# Swapping side chains on a minibinder for an ASCH domain protein

The target was an ASCH domain-containing protein from Alphaproteobacteria.

Target sequence: MVAYSFAPMFAEAVASLAKRQTVRAFRKRHARPGEALQLYTSMRTRSCRKLLAVDPVCVDLRHILIAHGALQPLFISIEGRDLDRDEIEAFAIADGFGGGAEPDGLAADRMADFWLRHHGAESFGGVVIRWEPRA

Starting binder: MENTLEVKVYLTSKKIVPPFRPEDFEGVLVFTYPLKDPNDKDEQFKYYDKAKEEAKEEAKKLGLKPAPTPPTVIIN

All structures here were modeled, and the changes in binding were estimated from them without any experimental test.

## Trial 1: Q44→L, D49→W and T72→E

Together, Q44→L, D49→W and T72→E were predicted to improve binding, and the variant became the working design. In the binder's first helix, L44 kept glutamine's contact with target L71 while offering it a nonpolar partner. Nearby, D49 had formed a salt bridge with target R85, whereas W49 lay against target Q72, D84 and R85, a polar patch that a broad indole ring can cover. Binder position 72, in the third strand, made no lasting contact in either form.

Elsewhere, binder K52 gained a salt bridge to target D82, while binder P18, F20 and F45 drew back from target F124, S123 and R85, respectively. No single swap could be credited.

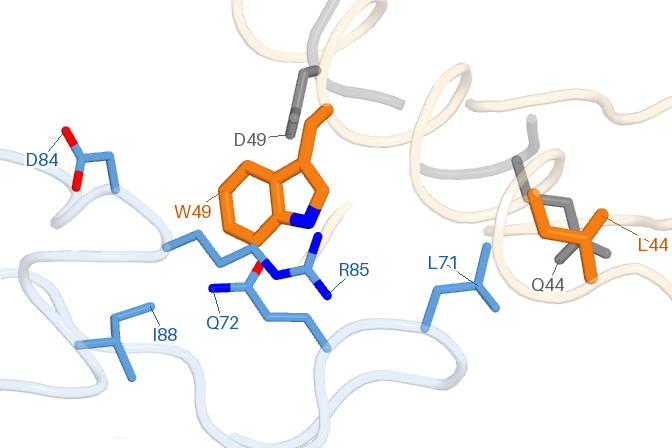
D49→W and Q44→L, with old side chains in gray, new ones in orange, and target L71, Q72, D84, R85 and I88 in blue. Here and below, any dashes link polar atoms that lie close in one sampled model; the discussion ignores those that don't recur across predictions.

## Trial 2: W49→H

W49→H was predicted to weaken binding sharply and was discarded. Tryptophan had spanned target Q72, D84 and R85, but with histidine the binder could not be placed reliably. The smaller, more polar ring probably covered too little of that patch.

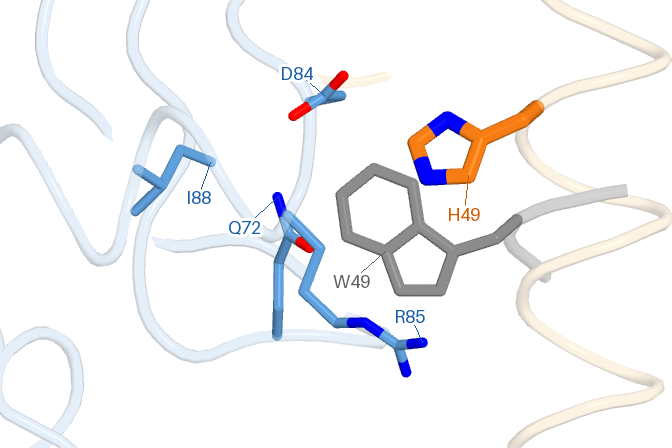
W49→H beside target Q72, D84, R85 and I88.

## Trial 3: L5→K, F20→I and P70→G

The variant with L5→K, F20→I and P70→G underperformed the working design in silico by a wide margin. Binder L5, in the first strand, and F20, in a loop, had only grazed target L71 and S123, respectively. P70, in another loop, had nestled against target A67, G69 and F75. Glycine would remove that ring and loosen the backbone, a plausible cause, though no dependable complex emerged and the other swaps may have contributed.

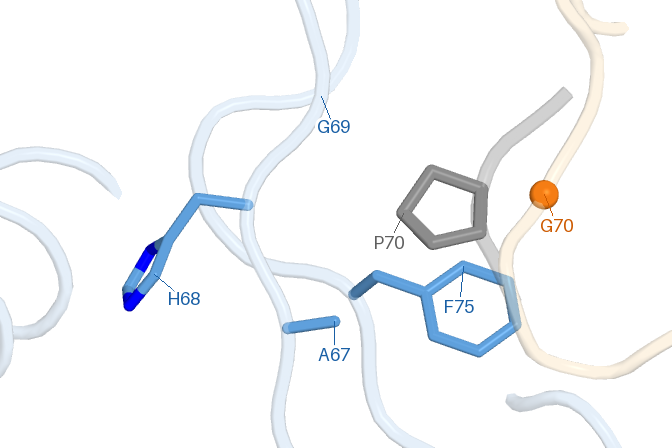
P70→G, overlaid on the earlier pose, with target A67, H68, G69 and F75.

## Trial 4: K52→V

K52→V was predicted to impair binding severely. From the binder's first helix, lysine had reached target Q72 with a hydrogen bond and D82 with a salt bridge. Valine's side chain can form neither and is less comfortable in a helix, which may explain why the binding mode became uncertain. K52 stayed.

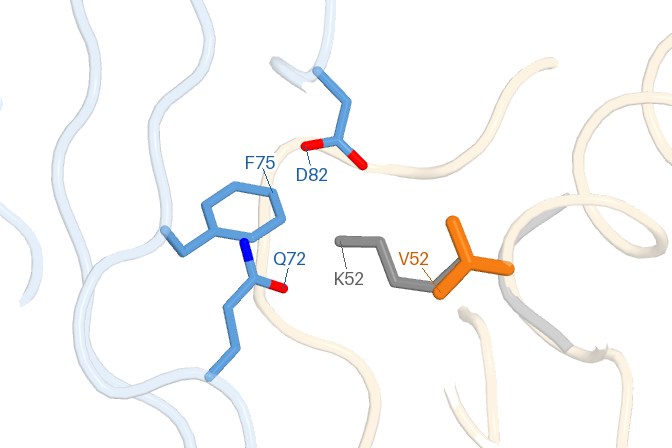
K52→V, overlaid on the earlier pose, with target Q72, F75 and D82.

## Trial 5: L44→F

With L44→F, the binder greatly underperformed in silico. The helical leucine had rested against target L71, and the variant found no convincing fit. Since both glutamine and leucine had been accommodated here, the likely trouble was the bulk and rigidity of the ring.

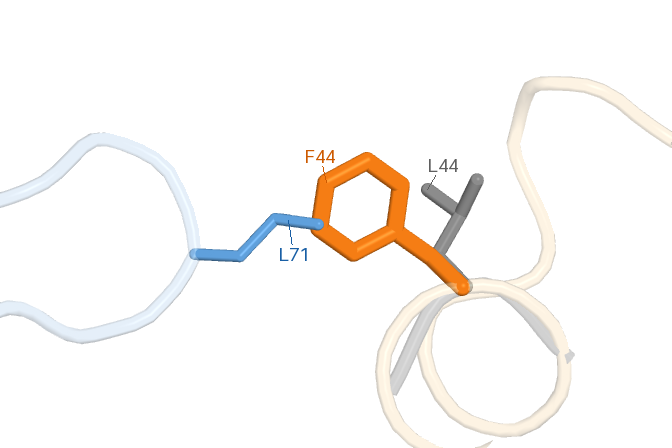
L44→F, overlaid on the earlier pose, next to target L71.

## Trial 6: F20→L and Y48→K

Pairing F20→L with Y48→K was predicted to weaken binding greatly, and neither was kept. Binder F20 had been marginal, but Y48, in the first helix, had leaned on target L71 and Q72 and hydrogen-bonded to the latter. Losing the tyrosine seemed the likelier reason that the complex was poorly defined, although this trial could not separate the swaps.

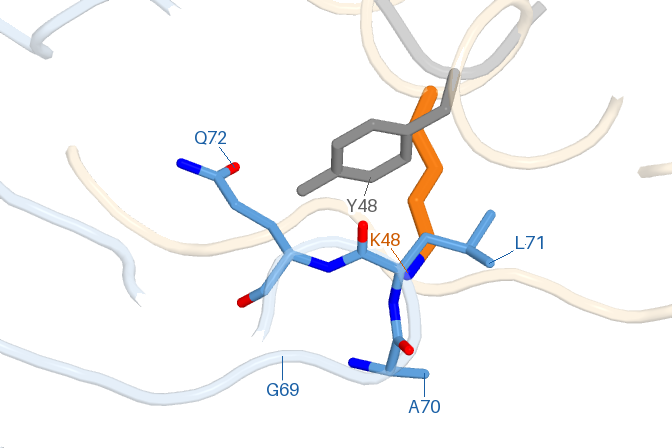
Y48→K, overlaid on the earlier pose, with target G69, A70, L71 and Q72.

## Trial 7: L5→M, P70→N and V73→A

The combination of L5→M, P70→N and V73→A underperformed badly in silico. Binder V73, in the third strand, had contacted target L71, which L5 also brushed, and P70 had fitted against target A67, G69 and F75. A shorter alanine and a polar asparagine would presumably erode this nonpolar contact, but the modeled complex was too uncertain to show it.

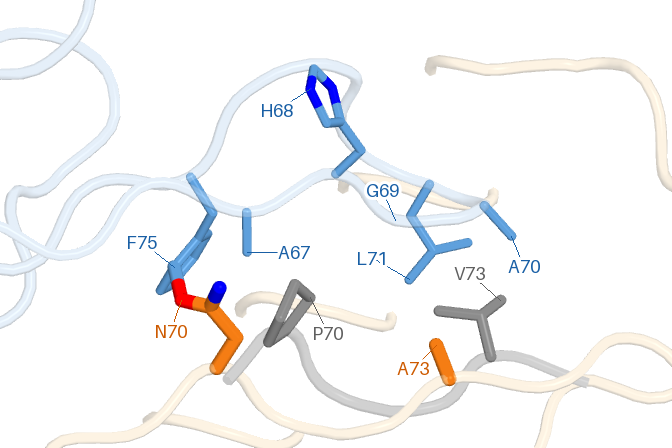
P70→N and V73→A facing target A67 through L71 and F75.

## Trial 8: V17→F

V17→F was predicted to strengthen binding and joined the working design. Valine, in a binder loop, had made no persistent contact, while phenylalanine reached target F26 and H63. The longer aromatic side chain apparently bridged a gap to ring-bearing partners that valine could not reach.

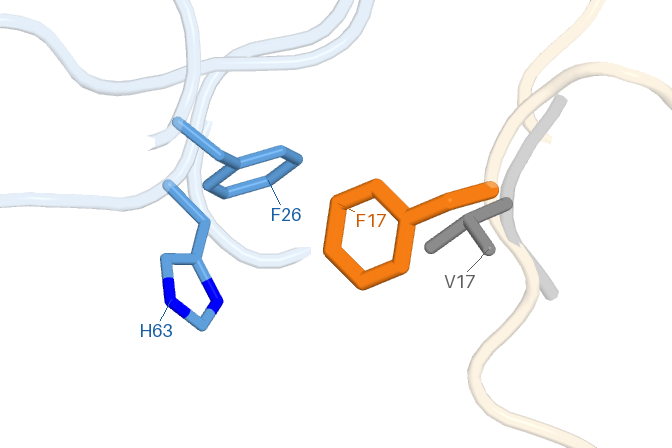
V17→F with target F26 and H63.

## Trial 9: Y48→K

On its own, Y48→K was predicted to impair binding heavily, so the tyrosine stayed. Without its ring against target L71 and Q72 and its hydrogen bond to Q72, the binder again lacked a well-defined position. A flexible, charged lysine seemed a poor substitute, and this swap alone could have accounted for the result of trial 6.

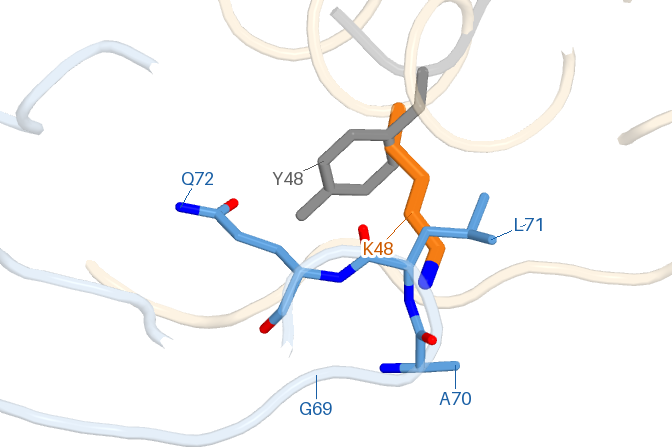
Y48→K, superposed on the earlier pose, near target G69, A70, L71 and Q72.

## Trial 10: W49→K and P68→F

A binder carrying W49→K and P68→F underperformed markedly in silico. Lysine took away the flat surface that had covered target Q72, D84 and R85, and may have been repelled by the arginine. Phenylalanine replaced a compact loop proline that had sat against target L65. With no trustworthy arrangement to inspect, the loss could not be divided between them.

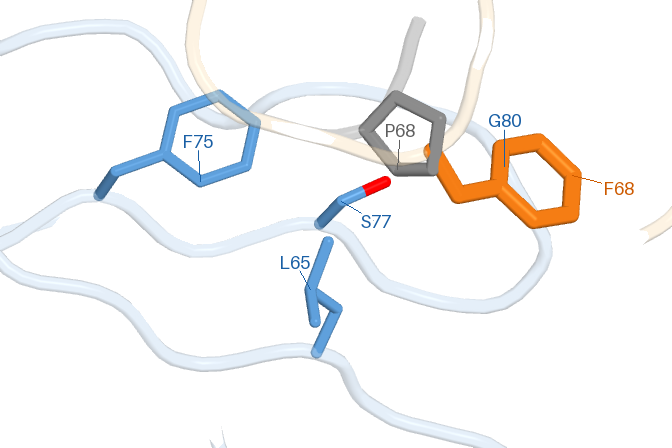
P68→F among target L65, F75, S77 and G80.

## Trial 11: K15→D and T69→M

The loop swaps K15→D and T69→M were predicted to improve binding, and both were carried forward. The contacts did not explain why. Binder K15 had formed a salt bridge with target E79, whereas D15 had no stable partner, and M69 skimmed target F75 just as threonine had. Binder F17 also lost its contact with target H63, as did binder P18 with target G125.

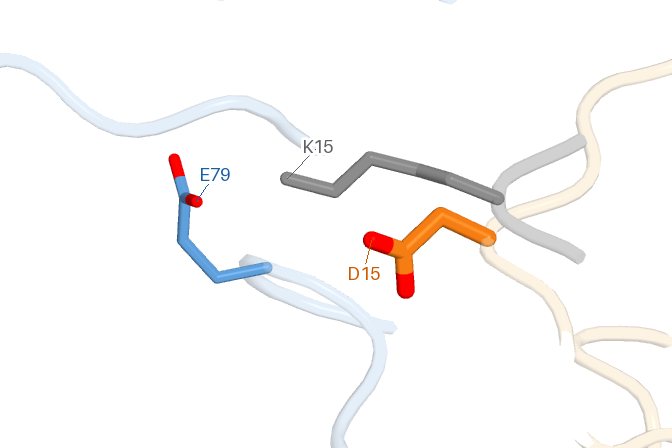
K15→D and target E79.

## Trial 12: P68→H, P70→A and V73→T

Introducing P68→H, P70→A and V73→T was predicted to weaken binding drastically. Binder P68 had met target L65, P70 the patch around target A67 and F75, and V73 target L71. The variant gave no credible docking and was dropped. Removing the rigid prolines while adding polarity probably suited this largely nonpolar surface poorly.

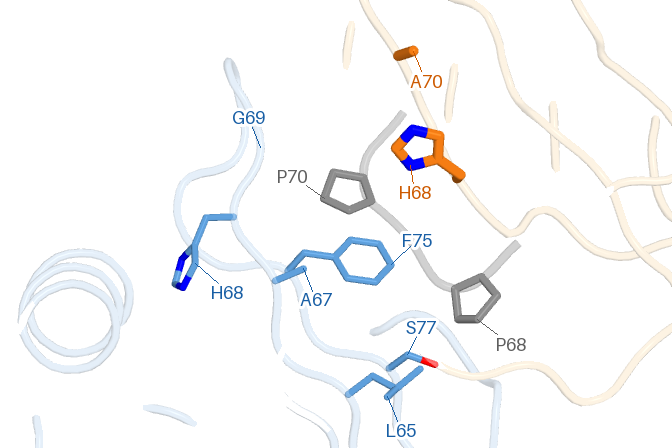
P70→A and P68→H, overlaid on the earlier pose, with target L65, A67, H68, G69, F75 and S77.

## Trial 13: W49→D and M69→V

The reversion W49→D, made with M69→V, underperformed the working design in silico. Aspartate recovered its salt bridge to target R85 but gave up tryptophan's contacts with target Q72 and D84. Binder F45 returned to target R85, and P18 to target F124 and G125, while V69 remained at the fringe of target F75. The result suggested that broad coverage was worth more than the charge pair, although V69 may have shared the cost.

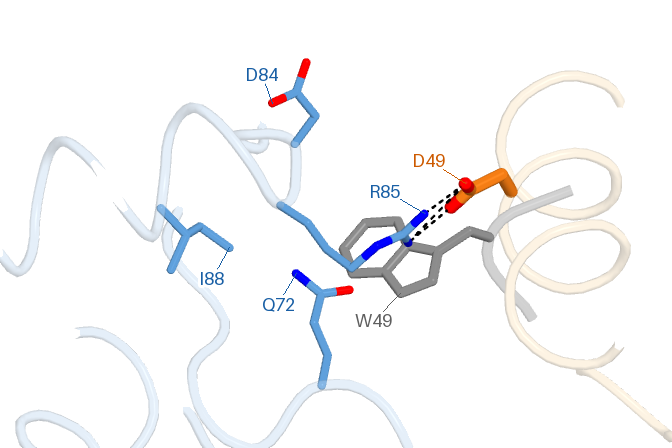
W49→D against target Q72, D84, R85 and I88.

## Trial 14: L5→V and W49→I

L5→V with W49→I was predicted to impair binding profoundly. Binder L5 had made only glancing contact with target L71, so suspicion fell mainly on the loss of W49 from target Q72, D84 and R85. The complex could not be modeled with confidence, but the result hinted that a hydrophobic side chain without tryptophan's breadth was not enough.

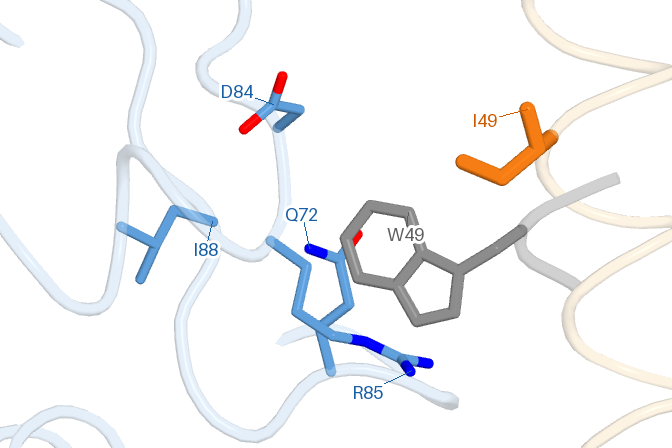
W49→I with target Q72, D84, R85 and I88.

## Trial 15: P18→Q

P18→Q left predicted binding essentially unchanged and was not adopted. The loop proline had rested on target L65 and S123, whereas glutamine only brushed target F26 and L65. Its neighbors seemed to compensate, as binder F17 picked up target H63 and E79, and binder P19 took over target S123.

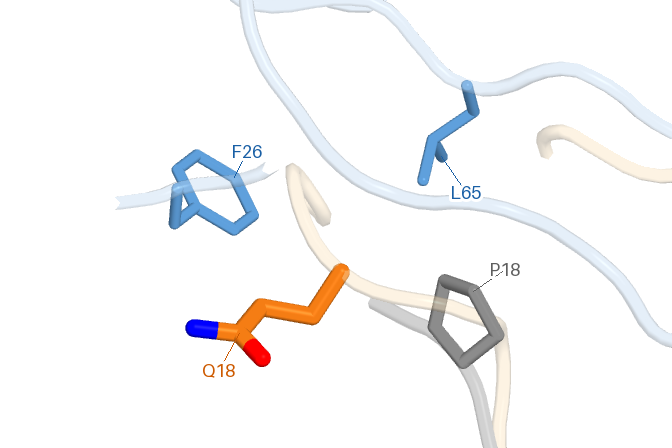
P18→Q near target F26 and L65, with the old binder overlaid on the new pose.

## Trial 16: P18→Q and F20→P

When P18→Q was combined with F20→P, the variant outperformed the working design in silico and replaced it. Binder Q18 now settled against target F26, F17 engaged target H63 and E79, and P19 met target L65. Position 20 had no sustained target contact before or after. Because P18→Q alone had been neutral, the new proline appeared to make the difference, perhaps by stiffening the loop in a shape that presented its neighbors well.

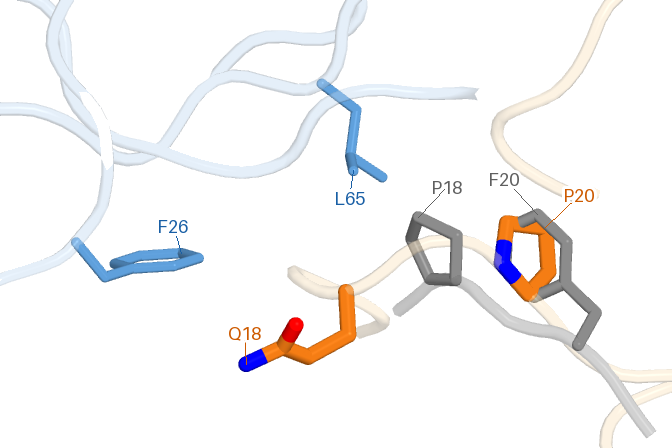
P18→Q and F20→P with target F26 and L65, the old binder overlaid on the new pose.

## Trial 17: F17→Y and W49→K

F17→Y and W49→K together were predicted to weaken binding and were set aside. Binder Y17 held on to target H63 but lost E79, K49 made none of tryptophan's steady contacts, and binder L5 slipped off target L71. Uncovering the patch around target R85 was a likely cost, though the added hydroxyl at position 17 could also have mattered.

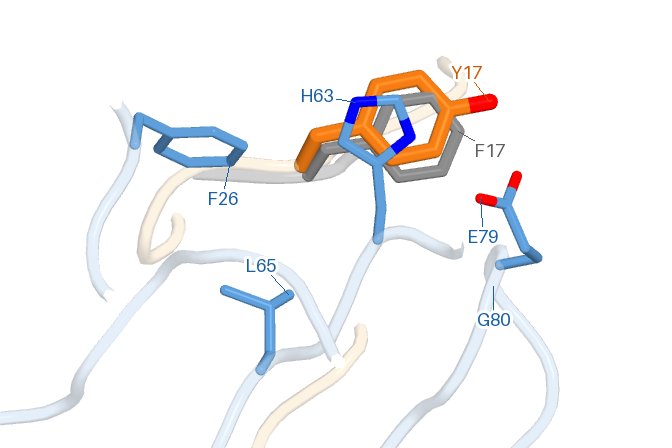
F17→Y among target F26, H63, L65, E79 and G80.

## The final design and what the predictions favored

The best design came from trial 16 and far outperformed the starting binder in silico. It carried K15→D, V17→F, P18→Q, F20→P, Q44→L, D49→W, T69→M and T72→E.

Final binder: MENTLEVKVYLTSKDIFQPPRPEDFEGVLVFTYPLKDPNDKDELFKYYWKAKEEAKEEAKKLGLKPAPMPPEVIIN

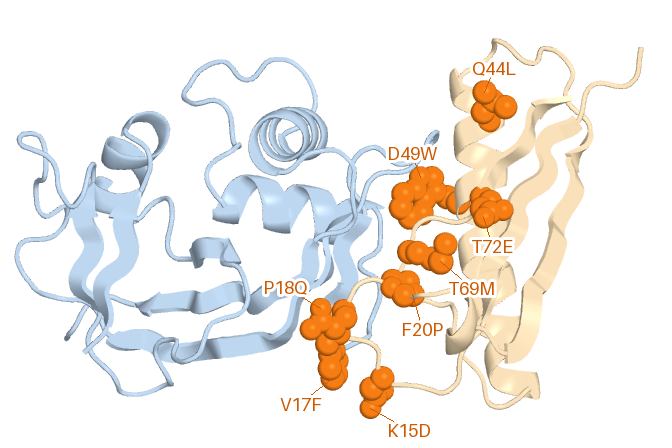
The final complex, with the target in pale blue, the binder in pale orange, and side chains that differ from the start as orange spheres.

The predictions favored a binder that surrounded target L71 with nonpolar surface, supplied by L5, L44, F45, Y48 and V73. Along the binder's first helix, they preferred a moderately sized leucine at 44, tyrosine at 48 and lysine at 52 to hydrogen-bond with target Q72, and a broad tryptophan at 49 across target Q72, D84 and R85.

In the binder's loops, they favored phenylalanine at 17 beside target H63 and E79, followed by Q18, P19 and P20, a stretch that met target F26, L65 and S123. Compact prolines at 68 and 70 covered the surface around target L65, A67 and F75, although these were only ever changed alongside other residues.

The clearest changes to avoid, each predicted to weaken binding sharply by itself, were a bulky phenylalanine at 44, lysine in place of the ring at 48, a smaller histidine at 49, and a short, uncharged valine at 52.